# Designing an antibody Fv against bacterial MutS

The binder covered a patch of MutS, a bacterial DNA mismatch repair protein, where a strand and a loop lead into a helix. Acidic side chains there bordered a small hydrophobic area.

Target sequence: MTPTSRNSESDSDAVEHEVEPVLDLHTFRPSEVADLVTEYLRACRARGFTTVELIHGKGSGALARTVHATLSRLDTVESFELGHGPRGGWGRTRVRLRN

Starting Fv: VH: QVQLQESGPGLVKPSETLSLTCAVSGYIISPLQTWGWIRQPPGKGLEWIGSIRHKGSTDYNPSLKSRVTISVDTSKNQFSLKLSSVTAADTAVYYCAGYDIVLQALGNWGQGTLVTVSS VL: QSVLTQPPSVSAAPGQKVTISCSGSSSNIGRNRVSWYQQLPGTAPKLLIYDNSRRPSGIPDRFSGSKSGTSATLGITGLQTGDEADYYCGTLDSSGRQVFGGGTKLEIK

Computed backbone of the complex, before any changes:
């Protein structure tokens, strides 16, 4: 739970309705990613989100490959794709959650 | 709601080990939080000591790394700090805190406990 | 000793506005999100602003945050005597480690 949702369930709902769910993974090691992504997507799905964005950066590609391998194993994931375009392109992955 | 409470001795002798425990209530330790220790010498600013993730992976302030051990006991929903070879410079209020990975901020803080290093 | 630079103190009269600056580098503020913490006298810090500009529930909209380049700013309008506190900026460095500013004491005169 976030500090805002720590204060009340209505705070969590307000944040979820106003903020696109984005998790920035660029400061984490690839070995940490599977648990982070799995738990984050579970929390987002429980709150009714259907689209989630994961930021992993471009780097060597190791983090992105780990994210995609994790997503491929999750039954809660309908599909995912790298971002495209001049801003945020393939340093991000958009995830569609199954509901 | 999430609450954090520090516990441990308030007085530690020079050269000995400072040892604190943080009890977490209101939530079960999970992958979405990183749990940390921050200290504040009297009248001074905040200094991050280190953090631990729920599976035991740690990260430490390089200036303290040789003397710091942080551990987690998920069965007790607790994490702890040991700081070895203390001197008077280690006198501070010690806070445990939860870093929320989604917010990218320290969202939950304990009340703090003063630890004095003195003979 | 602090990685992020803040003025040591600021002061203003009740009802006025202040800003508190936080200066970092491309390796911390330039690539990571900024948070602000309020520490009332004798208490633990509490989260005031996260994600550069967002307020947790219970924080009034007279508190605002922004980030530009390698610097961040906390704004406080409609100053009240209860706002007298120390204010810290925080972010992650390039290794994902938490760093803080040195703190700014706000005096209400």
């Amino acid at each position: 739970m976030t500090p805002t949702s720590r204060n009340s369930e209505s705070d969590s709902d307000a944040v979820e309705h106003e903020v696109e769910p984005v998790l920035d993974l660029h400061t984490f090691r690839p070995s940490e990613v599977a648990d982070l992504v799995t738990e984050y997507l579970r929390a987002c799905r429980a709150r009714g989100f259907t689209t989630v964005e994961l930021i992993h950066g471009k780097g060597s590609g190791a983090l992105a490959r780990t994210v995609h391998a994790t997503l491929s194993r999750l039954d809660t994931v309908e599909s995912f794709e790298l971002g495209h375009g001049p801003r945020g392109g393939w340093g991000r992955t958009r995830v569609r959650l199954r509901n | 709601q999430v609450q954090l409470q520090e516990s441990g001795p308030g007085l530690v002798k020079p050269s000995e080990t400072l040892s604190l425990t943080c009890a977490v209530s209101g939530y079960i330790i999970s992958p979405l939080q990183t749990w940390g220790w921050i200290r504040q010498p009297p009248g001074k600013g905040l200094e991050w000591i280190g953090s631990i993730r729920h599976k035991g992976s740690t990260d430490y302030n390089p200036s303290l790394k040789s003397r710091v051990t942080i551990s987690v006991d998920t069965s007790k929903n607790q994490f702890s700090l040991k700081l070895s070879s203390v001197t008077a410079a280690d006198t501070a209020v010690y806070y445990c805190a939860g870093y929320d990975i989604v917010l990218q901020a320290l969202g939950n803080w304990g009340q703090g406990t003063l630890v004095t290093v003195s003979s | 000793q602090s990685v992020l630079t803040q003025p040591p103190s600021v002061s203003a009269a009740p009802g006025q506005k202040v800003t508190i600056s936080c200066s970092g580098s491309s390796s911390n503020i330039g690539r990571n999100r900024v948070s602000w913490y309020q520490q009332l006298p004798g208490t633990a810090p509490k989260l005031l602003i996260y994600d550069n500009s967002r307020r947790p529930s219970g924080i009034p909209d007279r508190f605002s945050g922004s980030k530009s380049g390698t610097s961040a700013t906390l704004g406080i309008t409609g100053l009240q005597t209860g706002d007298e506190a120390d204010y810290y900026c925080g972010t992650l460095d390039s290794s994902g480690r938490q760093v803080f500013g040195g703190g700014t004491k706000l005096e209400i005169k």

All structures and outcomes here were computed, and none was measured. Residues marked HC or LC belong to the antibody's heavy or light chain, numbered sequentially along each; unmarked residues are the target's.

Initially, the heavy chain covered F28, L36 and Y40 and formed salt bridges with E32 and D35, while the light chain reached D24 and H26. Each round modified the template, meaning the best design so far.

## Round 1

LC R31→Y replaced a CDR-L1 arginine that only grazed H26. The variant was predicted to bind neither more nor less strongly than the template, which stayed. The tyrosine packed against H26 and T27 and hydrogen-bonded to the H26 backbone, but LC N32 lost its hydrogen bond to H26, perhaps cancelling the gain.

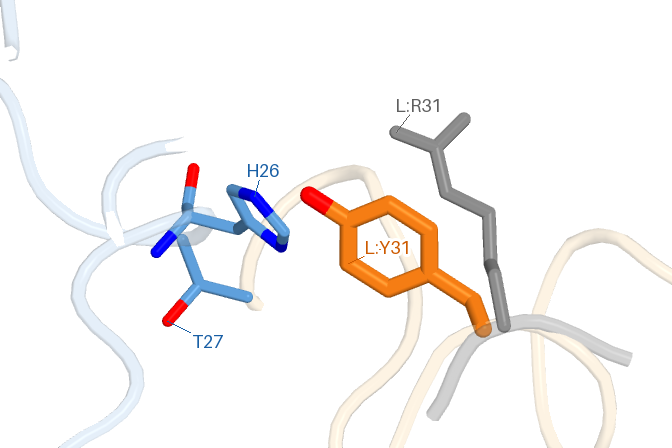
LC R31→Y beside H26 and T27, with the old side chain gray, the new one orange and target residues blue. These views use one predicted model apiece and draw its polar contacts as dashes; the text follows the consensus of the predictions, so the two can differ.

## Round 2

LC S57→R changed a CDR-L2 serine with no lasting target contact. Predicted affinity turned out essentially unchanged, and the replacement was dropped. The arginine found no partner either.

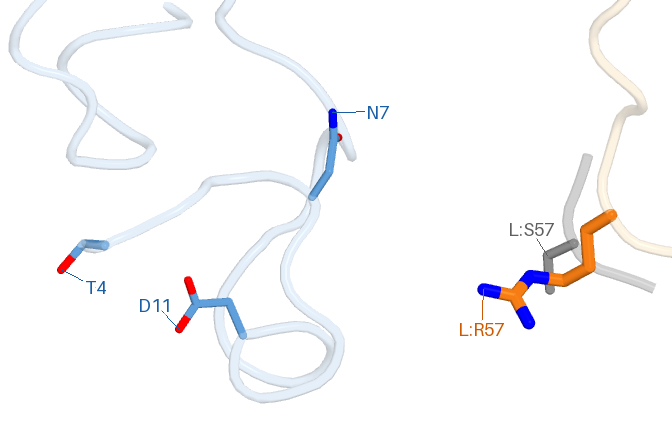
LC S57→R with T4, N7 and D11.

## Round 3

HC P31→T, HC D100→V and LC R33→K came together. The CDR-H1 proline had rested on D35 and E39, the CDR-H3 aspartate had no stable contact, and the CDR-L1 arginine had paired with D24. Modelled binding was far weaker than the template's, and the variant was discarded. It could not be placed reliably. Losing proline's rigidity or arginine's reach might have hurt, but neither was tested alone.

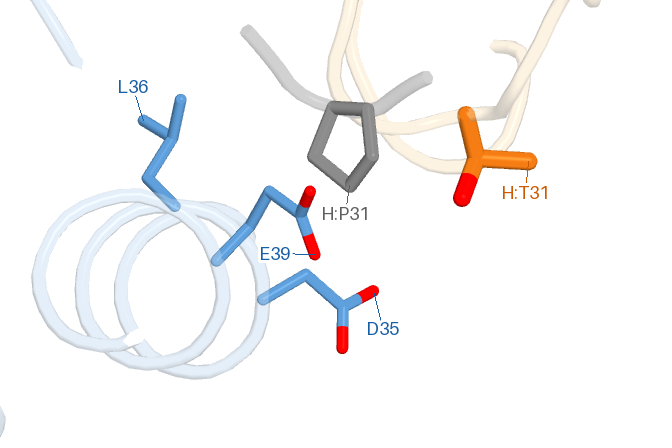
HC P31→T laid onto the template's pose, near D35, L36 and E39.

## Round 4

This round combined HC V102→S and HC G107→S in CDR-H3 with LC R54→W in CDR-L2. The valine had packed against Y40, the glycine lacked steady contacts, and the arginine had brushed V19. The variant was predicted to bind about as well as the template, which was kept. HC S102 still met Y40, LC W54 lay against V19, and HC Q104 bonded to the V22 backbone. Lost polar contacts with D24, H26 and R29 may have offset these gains.

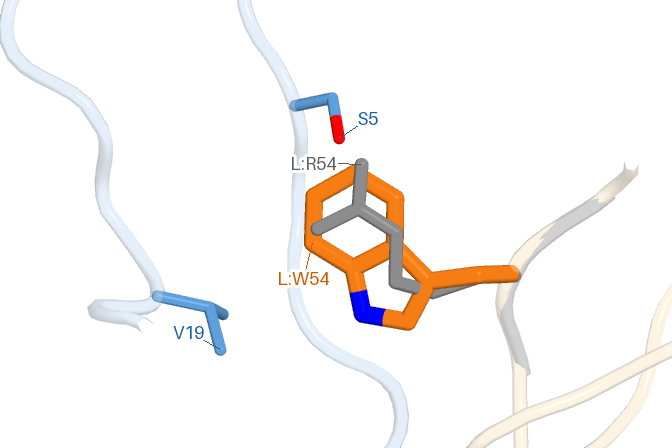
LC R54→W near S5 and V19, with the old binder laid onto the new pose.

## Round 5

HC S57→K replaced a CDR-H2 serine hydrogen-bonded to R29. The variant came out neither stronger nor weaker in predicted binding and was set aside. The lysine lay against R29, bringing positive charges together. As the pose moved, HC D100 paired with R47 while LC R33 lost D24, apparently an even exchange.

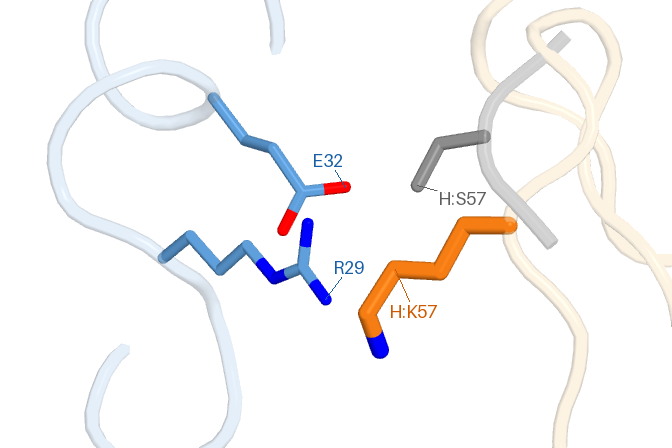
HC S57→K beside R29 and E32.

## Round 6

HC R53→G, HC S57→T and HC V102→I all altered contact residues. The CDR-H2 arginine had packed on F28 and paired with E32, the serine had bonded to R29, and the valine had touched Y40. Predicted affinity fell steeply, so the template stood. No dependable pose emerged. Stripping the arginine away from F28 seemed the likeliest cause, though it was not isolated.

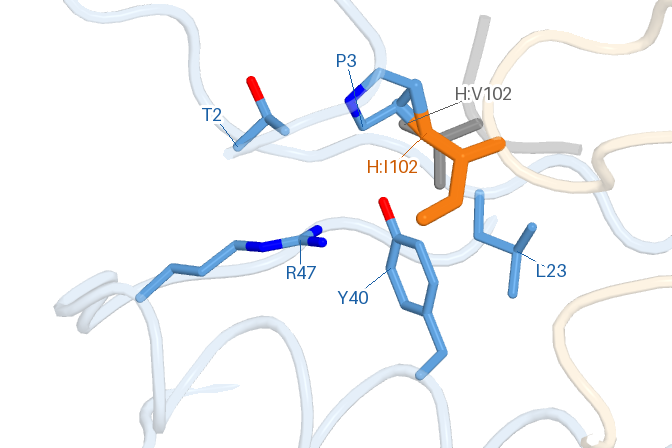
HC V102→I with L23, Y40 and R47.

## Round 7

HC L32→V shortened a CDR-H1 leucine lying against E39 and Y40, while HC D100→Q and HC G107→A changed residues without persistent contacts. Computed binding was weaker than the template's, and none was retained. The pose was uncertain. Valine may have fallen short of Y40, or the other replacements may have disturbed CDR-H3.

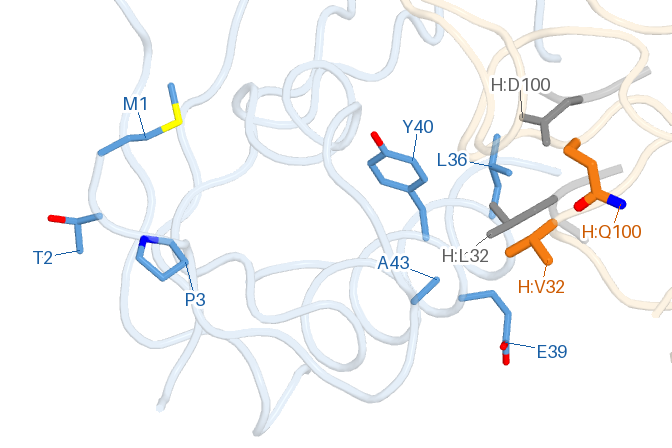
HC L32→V and HC D100→Q near L36, E39 and Y40.

## Round 8

HC V102→G removed a side chain resting on Y40, alongside HC L103→F and LC S57→T at positions that had not engaged the target. The variant was predicted to be as good a binder as the template, which remained. HC G102 made a main-chain hydrogen bond with D24, HC F103 packed against E20, and LC T57 stayed free. The rearrangement may have compensated for the missing valine.

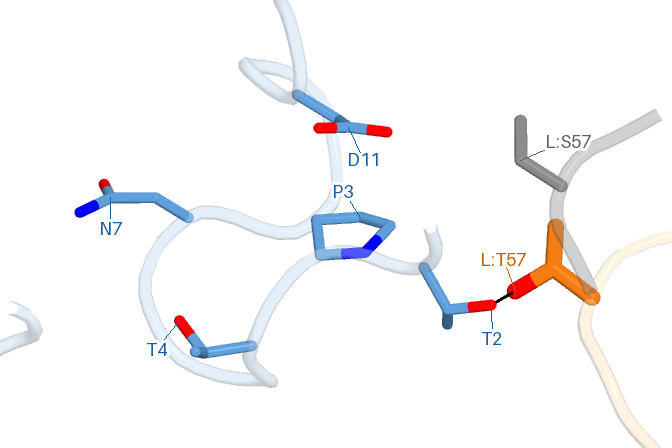
LC S57→T with T4, N7 and D11.

## Round 9

LC Y50→L in the framework joined LC P56→L and LC S57→K in CDR-L2; none of the old residues held the target. The variant was neither a stronger nor a weaker predicted binder and was not pursued. The new side chains made no stable contacts, suggesting these positions were peripheral.

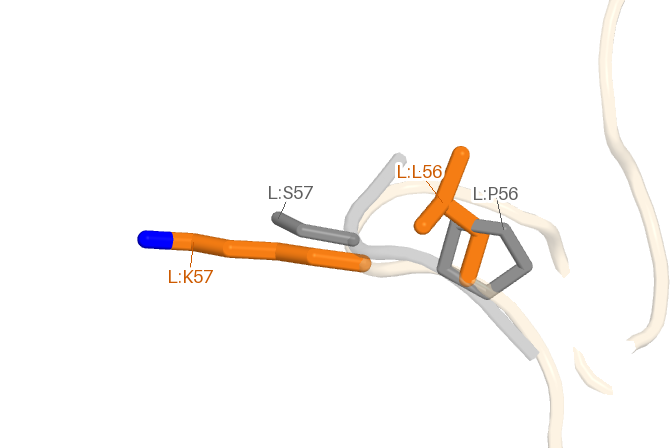
LC S57→K and LC P56→L, with the old binder laid onto the new pose and no target residue close enough to draw.

## Round 10

HC Q33→R changed a CDR-H1 glutamine with no regular partner. Expected affinity stayed about the same, as did the template. The arginine gained no contact, and HC I101 slipped off L36 without evident cost.

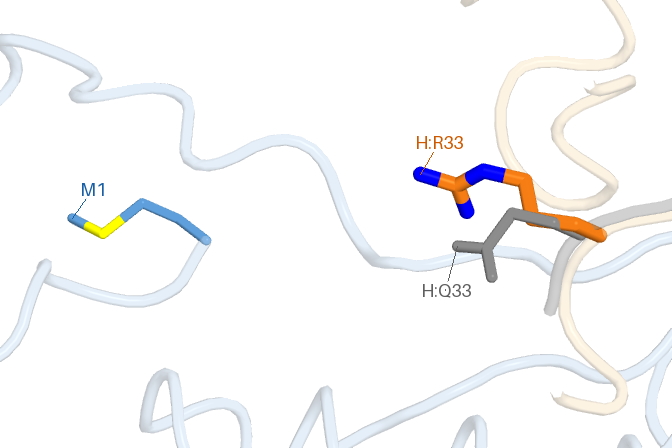
HC Q33→R near M1.

## Round 11

HC Y27→L and HC Q33→G in CDR-H1 accompanied LC R55→M in CDR-L2, all at positions without steady contacts. Modelled binding was on par with the template's, and nothing was carried forward. LC M55 packed against S8 and made a main-chain hydrogen bond with R6, while HC S57 let go of R29. Touching the possibly flexible N-terminal segment may have been worth little.

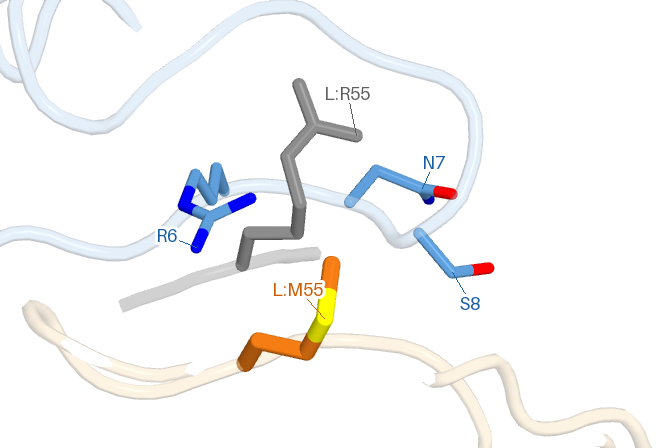
LC R55→M with R6, N7 and S8.

## Round 12

HC T58→A in CDR-H2, LC R31→Y and LC R54→K replaced residues that had skimmed R29, H26 and V19, respectively. The variant was predicted to match the template, which was retained. Only the tyrosine engaged, packing on H26 and T27 and hydrogen-bonding with H26. As in round 1, LC N32 lost its bond, suggesting the same trade.

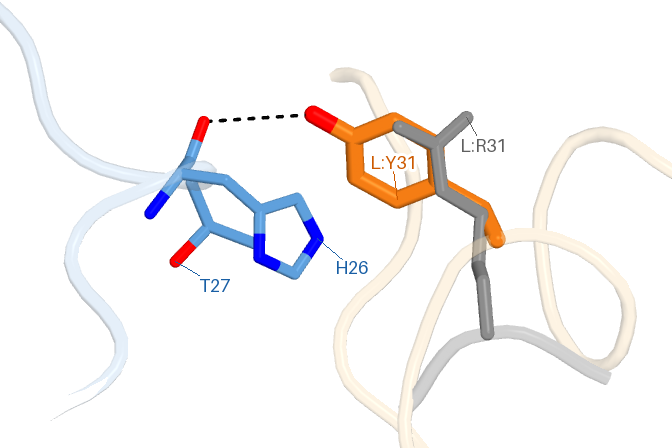
LC R31→Y beside H26 and T27.

## Round 13

HC G107→H added a side chain where glycine had made no lasting contact. The variant was computed to bind neither better nor worse and was left behind. The histidine also stayed unengaged, so it probably added nothing.

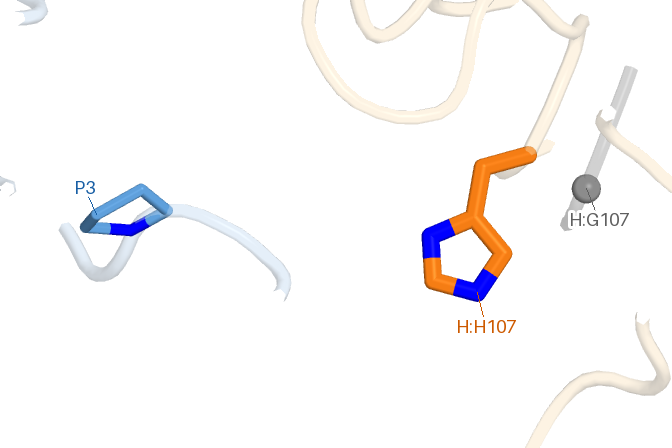
HC G107→H near P3.

## Round 14

HC S30→N and HC Q33→Y changed CDR-H1 residues without stable contacts, and LC G96→R replaced a CDR-L3 glycine just touching T27. Predicted affinity turned out far higher, and this became the template.

LC R96 packed along T27 and R29 and hydrogen-bonded to the T27 backbone, while HC N30 only grazed E39 and HC Y33 stayed free. In the shifted pose, HC D59 paired with R29 and HC H54 packed on D35, although the bonds from HC R53 to E32 and HC S57 to R29 were lost. The new arginine plausibly anchored the target loop, with HC D59 easing its repulsion from R29, but no variant separated the three replacements.

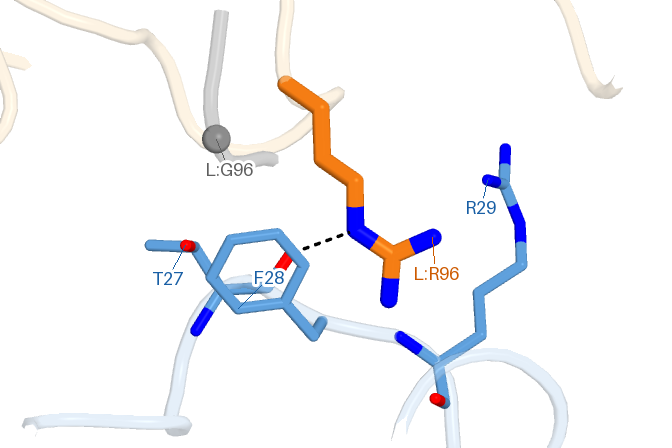
LC G96→R with T27, F28 and R29.

## Round 15

HC P31→D, LC L92→I and LC R96→E were combined. The proline had lain on D35 and E39, the CDR-L3 leucine on T27, and the arginine along T27 and R29. Predicted binding was far weaker than the template's, and all three were rejected. No credible pose remained. Glutamate might have complemented R29, but it could not donate arginine's side-chain hydrogen bond to the backbone, and aspartate would have faced an acidic patch. Any of the replacements could have been responsible.

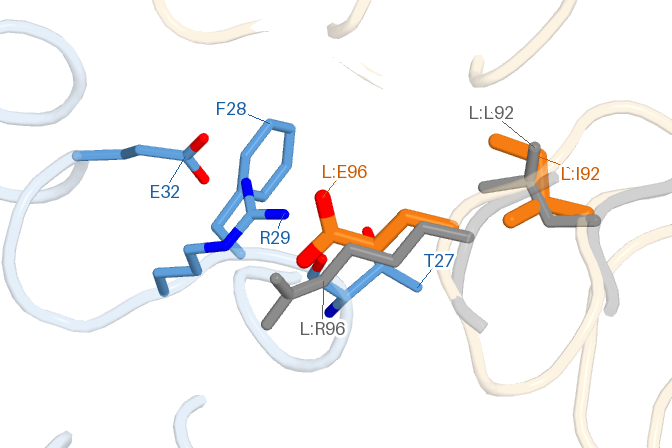
LC R96→E and LC L92→I laid onto the template's pose, near T27, F28, R29 and E32.

## Round 16

LC R31→Y was tried on the current template, where the arginine still only brushed H26. The variant was a better predicted binder and became the template. The tyrosine packed against H26, and this time LC N32 kept its hydrogen bond. The pose reached in round 14 may have accommodated both contacts, whereas rounds 1 and 12 had traded one for the other.

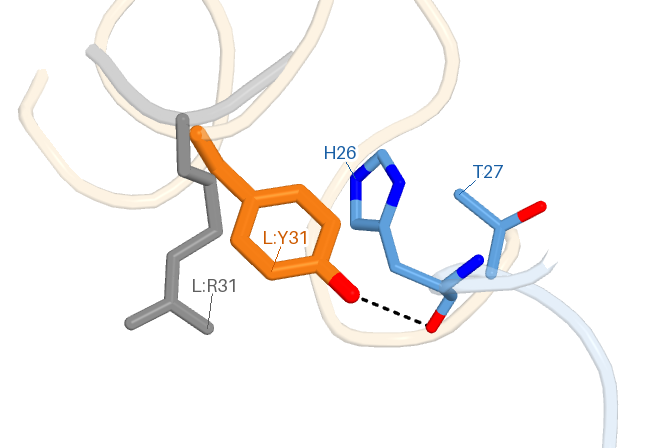
LC R31→Y beside H26 and T27, with the old binder laid onto the new pose.

## Round 17

HC I101→V trimmed a CDR-H3 isoleucine packed against L23, F28 and L36. The variant was predicted to be the stronger binder and was adopted. Valine gave up L23 but kept F28 and L36, while HC R53 gained packing on L36 and HC Q104 on D24. The smaller side chain probably let its neighbors settle closer.

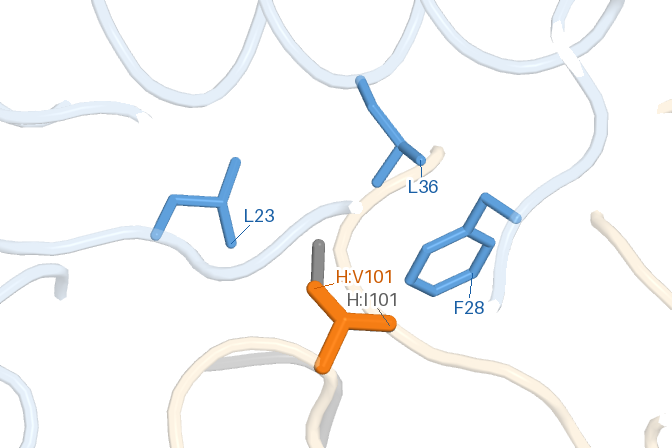
HC I101→V with L23, F28 and L36.

## What the target wants from a binder

The best design came from round 17 and carried HC S30→N, HC Q33→Y, HC I101→V, LC R31→Y and LC G96→R. It had a confidently modelled interface and far stronger predicted binding than the start.

Final Fv: VH: QVQLQESGPGLVKPSETLSLTCAVSGYIINPLYTWGWIRQPPGKGLEWIGSIRHKGSTDYNPSLKSRVTISVDTSKNQFSLKLSSVTAADTAVYYCAGYDVVLQALGNWGQGTLVTVSS VL: QSVLTQPPSVSAAPGQKVTISCSGSSSNIGYNRVSWYQQLPGTAPKLLIYDNSRRPSGIPDRFSGSKSGTSATLGITGLQTGDEADYYCGTLDSSRRQVFGGGTKLEIK

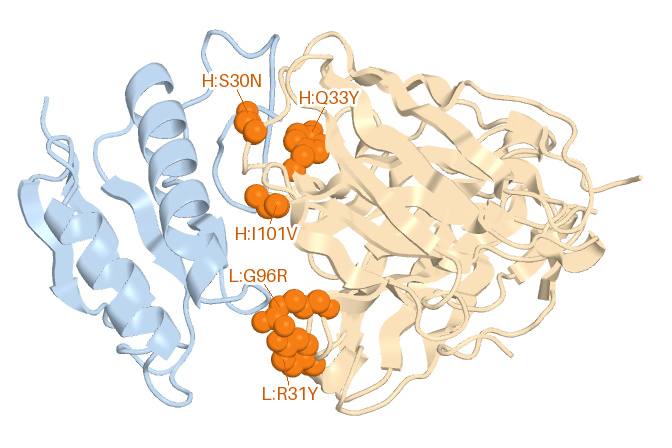
The final complex, with the target pale blue, the binder pale orange and side chains differing from the start as orange spheres.

The predictions favored compact hydrophobic packing on F28 and L36, from valine at HC 101 beside the long side chain of HC R53. HC P31 and HC L32 covered the helix from D35 to Y40; HC V102 also touched Y40 but appeared more replaceable. Charged partners were LC R33 for D24, HC K55 for D35 and HC D59 for R29. Along the target loop, the models favored arginine at LC 96 bonding to the T27 backbone, leucine at LC 92 packing on T27, and tyrosine at LC 31 against H26, provided LC N32 kept its hydrogen bond.

The predictions argued against combinations that replaced HC P31, shortened HC L32, removed the side chain of HC R53 or reversed the charge of LC R96, although individual blame remained uncertain. Changes in CDR-L2 or at HC 107 brought no predicted gain, nor did new contacts that came at the expense of existing ones.